The target is a DUF4783 domain-containing protein from Cytophagia.

Target sequence: MKTYLKYTVLVLTLFLSLSAFAQKKEDDNVIIVKVEESLKASSSKELIKYLHSKVEIKLDGERKEYSSNQAEIMLKQFFQQYPSTGFEFNHDGTSTAGGIIYAIGTYASSSGNHRVVIRAKKFSNVFKVYRLEFTKER

Starting nanobody sequence, numbered sequentially along the chain: ELQLVESGGGLVQAGGSLTVSCAASGRTSSISVMGWSRQAPGKERELVAVISSTGRTRYADTVKGRFTISRDNAKNTLYLQMNSLKPEDTAMYYCAANLGFSTEFDYWGQGTQVTVSG

Every structure and effect described here is computed, and none is measured.

The first round swaps R to K at position 58 in the binder's CDR2 and L to Y at position 99 in CDR3. R58 hydrogen-bonds to the target's N29, rests against I32 and V33 and forms a salt bridge with D92, while L99 only grazes target K34. Together the swaps make predicted binding much weaker. No reliable complex emerges, so the starting design remains the current lead. Lysine may be unable to reproduce arginine's spread of contacts, but the two effects cannot be separated.

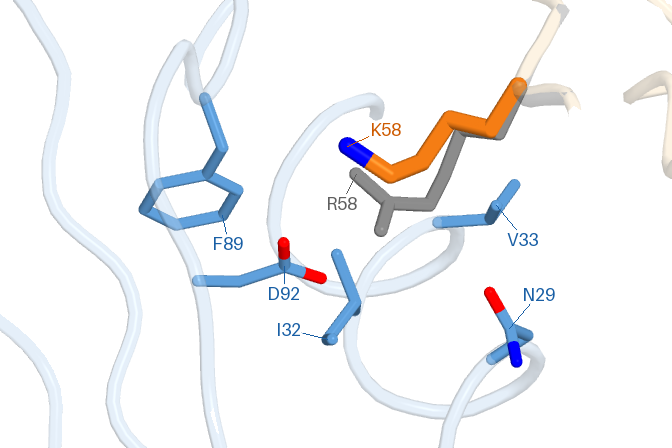
R to K at position 58, overlaid on the earlier pose near target N29, I32, V33 and D92, with the old side chain gray, the new one orange and target residues blue. In every panel, a dashed line is a polar contact in that particular model; some don't hold up in repeat predictions, and the text doesn't count them.

Round two swaps F to L at position 105 in CDR3, where the phenylalanine lies against target E26 and V30 and its backbone hydrogen-bonds to D27. The variant's predicted affinity sinks far below the current lead's. It has no dependable pose, perhaps because leucine cannot fill the space of the broad aromatic ring.

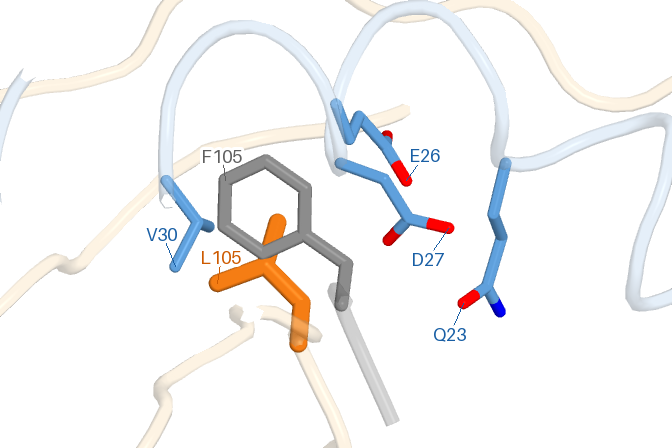
F to L at position 105, beside target E26, D27 and V30.

Round three swaps R to K at position 56 in CDR2. The arginine forms a salt bridge with target E88 but also presses against the positively charged K40. Against the target, the swap makes for an essentially unchanged binder in prediction, and it is not kept. Lysine retains the bridge and clears K40, but hydrogen bonds to target E26, D27 and N29 disappear elsewhere, possibly cancelling any benefit.

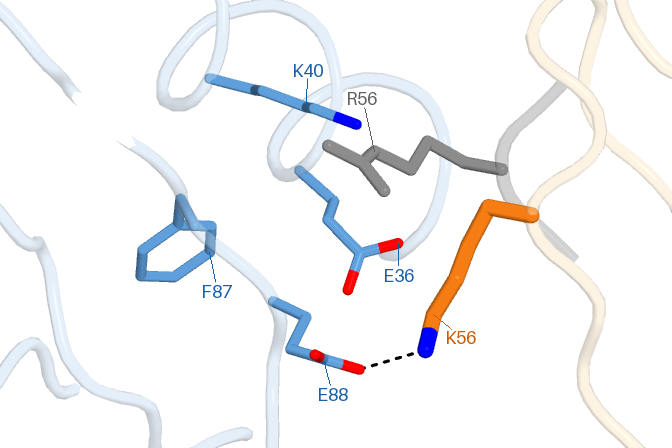
R to K at position 56, near target E36, K40 and E88.

Round four swaps S to H at position 53, a CDR2 residue that only brushes target E37. The variant is predicted to bind far less strongly than the current lead. It cannot be placed with confidence, and the serine's marginal contact does not explain so large a loss.

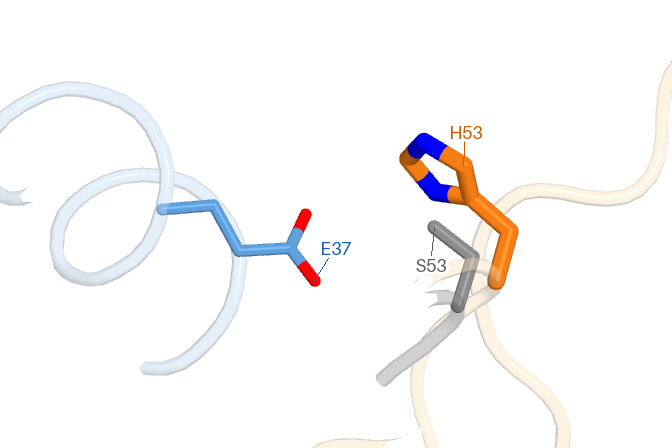
S to H at position 53, next to target E37.

Round five swaps E to T at position 104 in CDR3, where the glutamate sits against another acid, the target's D27. The swap makes predicted binding stronger, and this variant becomes the current lead. Threonine still touches D27, and the likely benefit is relief of charge repulsion. Elsewhere, binder V50 meets target N29, and binder R56 no longer crowds the charge of target K40.

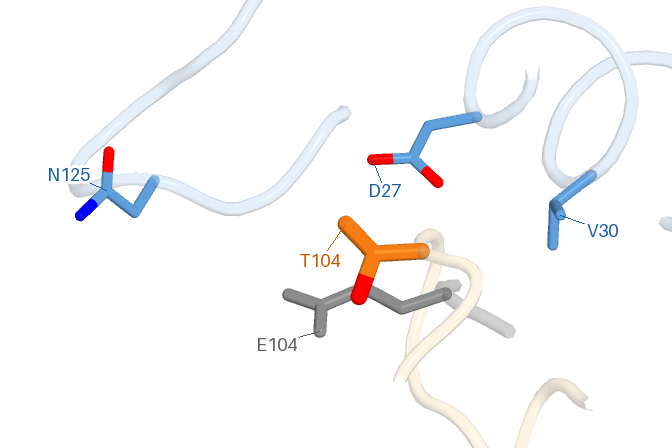
E to T at position 104, with target D27, V30 and N125.

Round six swaps F to H at position 105, replacing the ring that covers target E26 and V30. The variant's computed affinity falls far below the current lead's. No trustworthy pose results, which suggests that a smaller, more polar ring cannot stand in for phenylalanine.

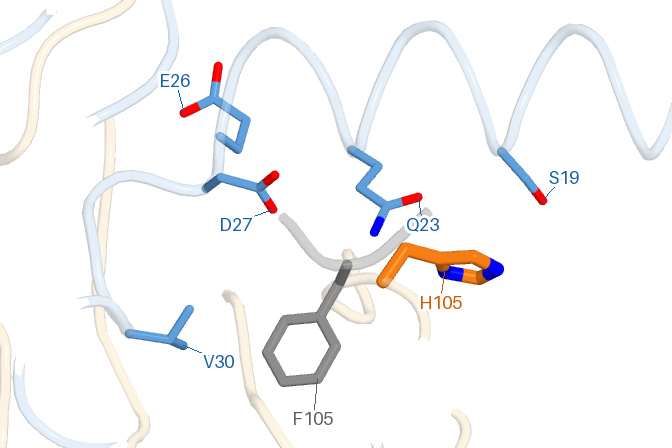
F to H at position 105, beside target E26, D27 and V30.

Round seven swaps R to I at position 56, where the arginine now forms salt bridges with target E36 and E88. This makes for a much better predicted binder, which takes over as the current lead. Isoleucine gives up both bridges and lies against target E36 and E37. A compact hydrophobic group probably fits the carbon portions of these helical glutamates better than a long, flexible cation, whose exposed salt bridges must compete with water.

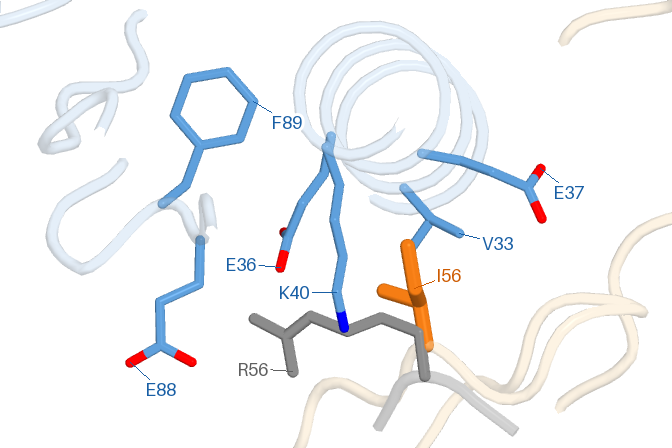
R to I at position 56, among target E36, E37, K40 and E88.

Round eight swaps I to T at position 56 and F to N at position 105, residues that rest on the target's E36 and E37 and on its E26 and V30, respectively. In the model, the variant binds far less strongly than the current lead. It finds no convincing pose. Both swaps make a hydrophobic contact more polar, and either could be responsible.

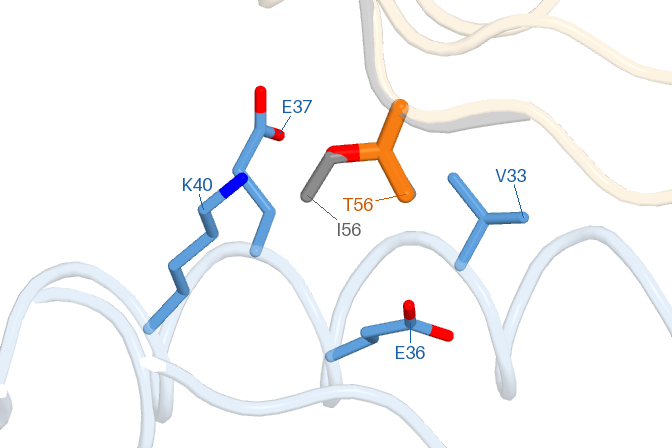
I to T at position 56, overlaid on the earlier pose near target V33, E36 and E37.

Round nine swaps N to V at position 98 and F to D at position 101, both in CDR3. N98 touches target V30 and hydrogen-bonds to K34, while F101 leans on target K49. The pair makes predicted binding stronger and is carried forward. Valine offers V30 a nonpolar partner, and aspartate forms a salt bridge with K49, although it lies near the target's acidic E46. The backbone of binder S102 now bonds to K34, while binder T103 loses target F127. Either swap, or both, may supply the gain.

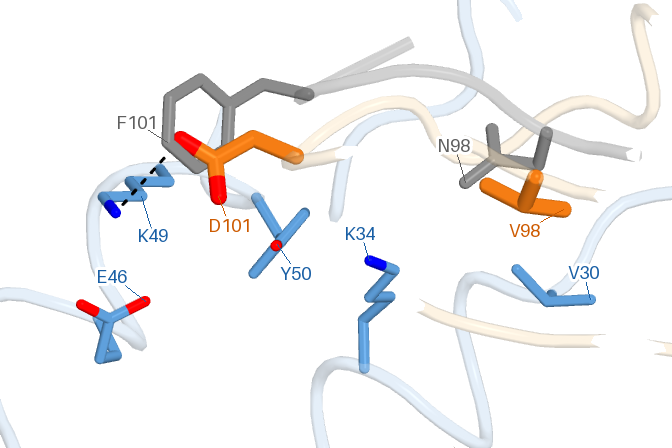
N to V at position 98 and F to D at position 101, with target V30, K34, E46 and K49.

Round ten swaps S to Y at position 52 and I to L at position 56 in CDR2. The serine hydrogen-bonds to target E37, and the isoleucine contacts E36 and E37. The variant's expected affinity drops far below the current lead's. No reliable complex is obtained, plausibly because tyrosine is too bulky for the serine's place, though this round alone cannot show that.

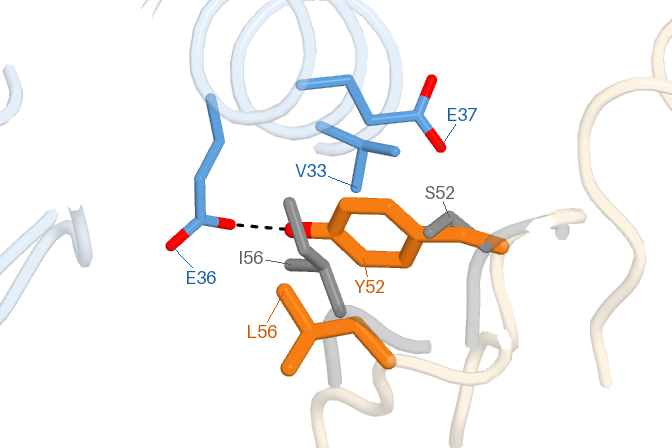
S to Y at position 52 and I to L at position 56, facing target V33, E36 and E37.

Round eleven swaps I back to R at position 56, over target E36 and E37. The reversal makes for a worse predicted binder. Arginine touches E36 and forms a salt bridge with it but leaves E37, supporting the inference that close nonpolar packing is worth more here than charge pairing.

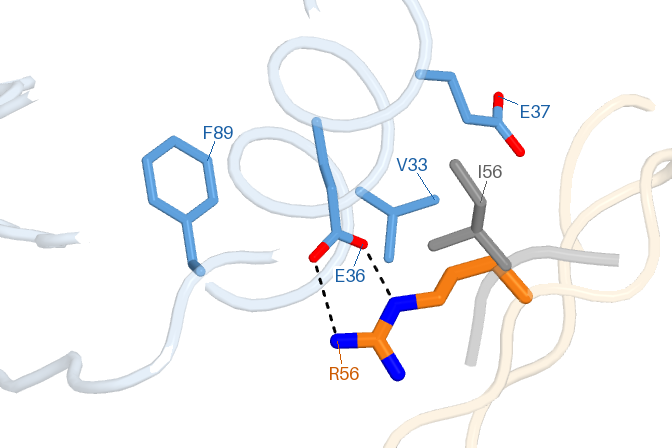
I to R at position 56, near target V33, E36 and E37.

Round twelve swaps S to N at position 53 and R to Y at position 58. S53 skims target E37, whereas R58 now bridges target E36 and D92, lies on I32 and V33 and hydrogen-bonds to the F89 backbone. The variant is expected to bind less strongly than the current lead. Asparagine remains peripheral, and tyrosine touches target N29 and hydrogen-bonds to D92. Loss of the arginine's network is the likelier cause, although it is not isolated.

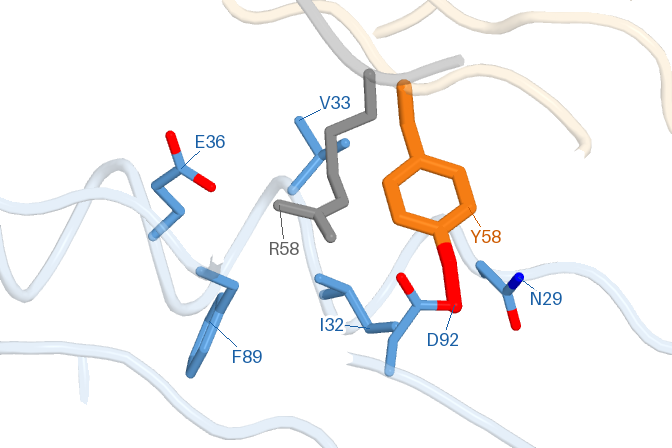
R to Y at position 58, among target N29, E36, F89 and D92.

Round thirteen swaps I to T at position 56, which contacts target E36 and E37, and V to T at position 98, which contacts target V30. These swaps make computed binding weaker. T56 shifts to target V33 and E36, and T98 stays on V30. Hydroxyl groups may be costly to bury at these sites, but the share of each is unknown.

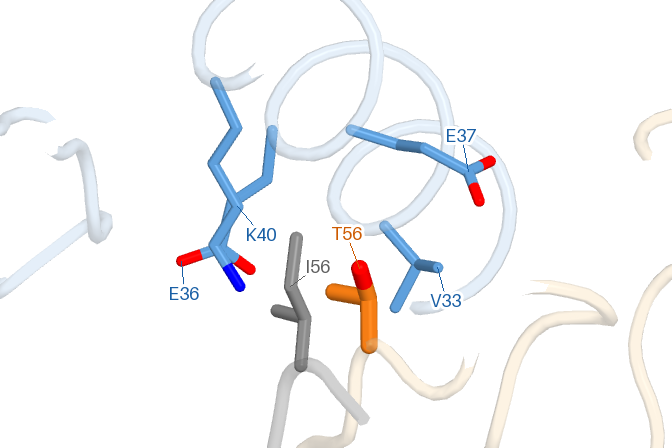
I to T at position 56, with target V33, E36, E37 and K40.

Round fourteen swaps T to H at position 54 in CDR2, where threonine touches and hydrogen-bonds to target E37. The variant's predicted affinity stays about level with the current lead's, and threonine is retained. Histidine makes the same contacts, so the hydrogen bond appears to matter more than the shape of its donor.

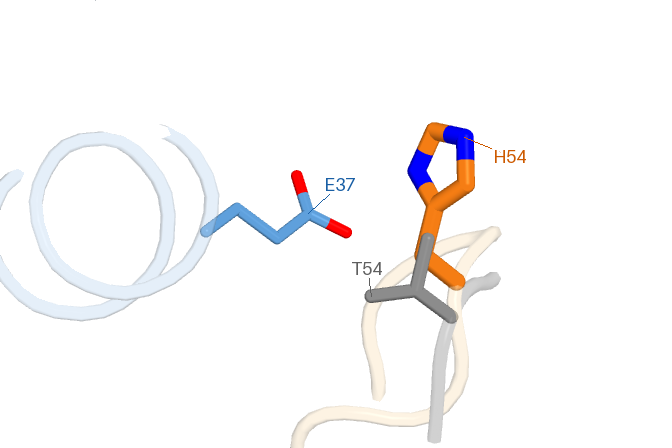
T to H at position 54, next to target E37.

Round fifteen swaps I to N at position 56 and D to Y at position 101. I56 covers target E36 and E37, and D101 pairs with target K49 near E46. The combination makes for a worse binder in prediction. Asparagine trades the packing for a hydrogen bond to target K40, while tyrosine bonds to E46 and lies against E46, K49 and Y50. These contacts apparently fail to repay the lost hydrophobic fit, the lost salt bridge, or both.

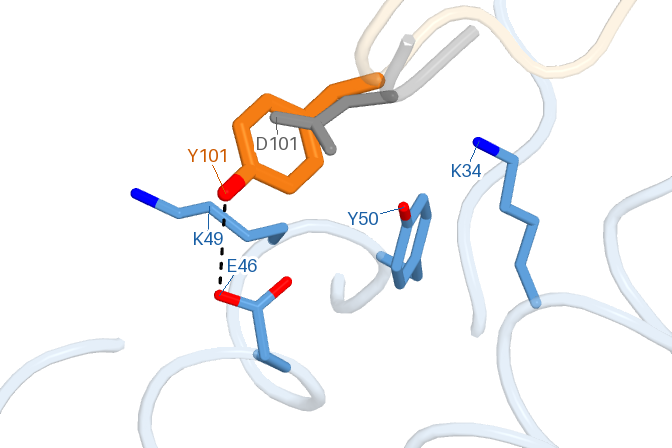
D to Y at position 101, beside target E46, K49 and Y50.

Round sixteen swaps T to V at position 103 in CDR3. The threonine touches target I31 and Y50 and shares a main-chain hydrogen bond with V30. The variant is modelled to bind about as strongly as the current lead, which stands. Valine keeps only the Y50 contact, but new packing of binder V50 on target N29 and binder S52 on target E37 may compensate.

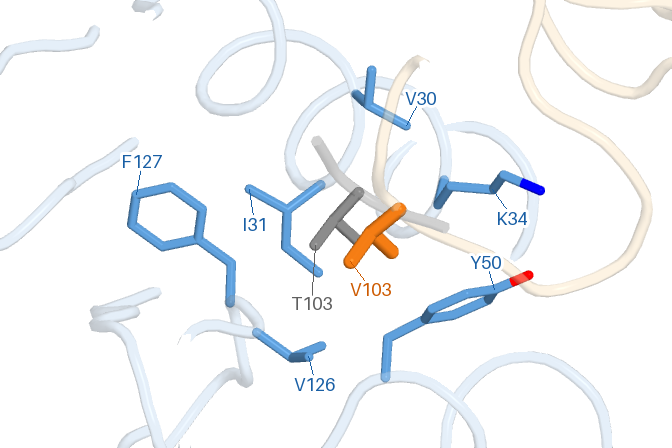
T to V at position 103, near target V30, I31 and Y50.

Round seventeen swaps S to K at position 53, at the fringe of target E37. The swap leaves predicted binding about the same and is not adopted. Lysine also scarcely reaches E37, so its charge presumably goes unused.

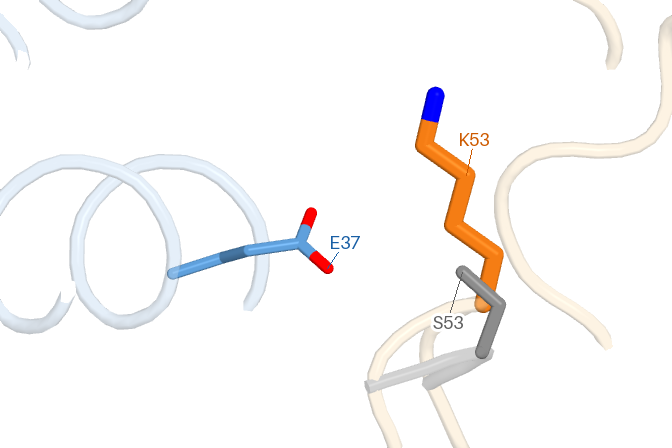
S to K at position 53, next to target E37.

Round eighteen swaps I to L at position 56, against target E36 and E37. The variant's computed affinity stays roughly level with the current lead's, and isoleucine remains. Leucine keeps both contacts and adds target V33, suggesting that either aliphatic shape serves. This points to tyrosine at position 52 as the source of the loss in round ten.

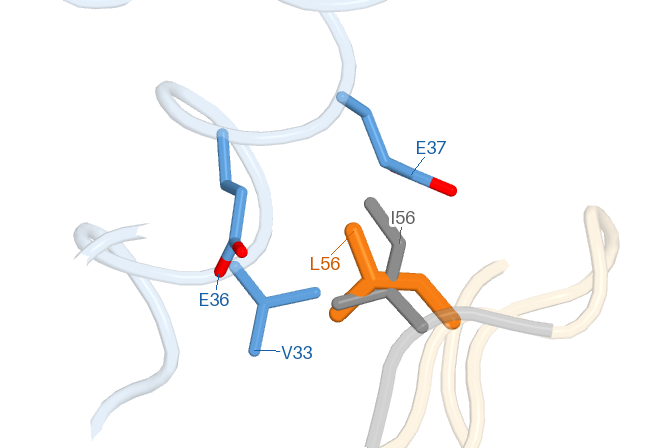
I to L at position 56, facing target V33, E36 and E37.

The best design overall is that of round nine, carrying I56, V98, D101 and T104. It is predicted to bind far more strongly than the starting design, through a confidently modelled interface.

Final sequence: ELQLVESGGGLVQAGGSLTVSCAASGRTSSISVMGWSRQAPGKERELVAVISSTGITRYADTVKGRFTISRDNAKNTLYLQMNSLKPEDTAMYYCAAVLGDSTTFDYWGQGTQVTVSG

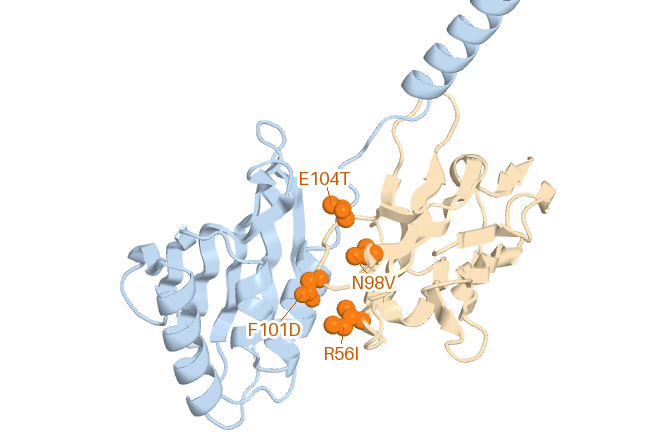
The final complex, with the target pale blue, the binder pale orange and the side chains that differ from the start as orange spheres.

The predictions favor a binder that grips the target's helical stretch around V33 to E37 with CDR2 and covers the target's V30 with CDR3. In CDR2, they favor a small hydrogen-bonding residue at position 52 and a donor at 54 for target E37, isoleucine or leucine at 56, and arginine at 58 to span target E36 and D92. In CDR3, they favor phenylalanine at 105, neutral threonine at 104, and valine at 98 together with aspartate at 101, which face target V30 and K49. Binder S32 and the CDR3 backbone hold target K34, while framework residues S37, R45 and W108 gather around target D28.

There is predicted latitude for lysine at binder position 53, histidine at 54 and valine at 103. The predictions disfavor a smaller or more polar residue at 105, an acid at 104 beside target D27, histidine at 53 and a positive charge at 56. On the less direct evidence of paired swaps, they also disfavor bulk at 52, small polar residues at 56 and replacement of the arginine at 58.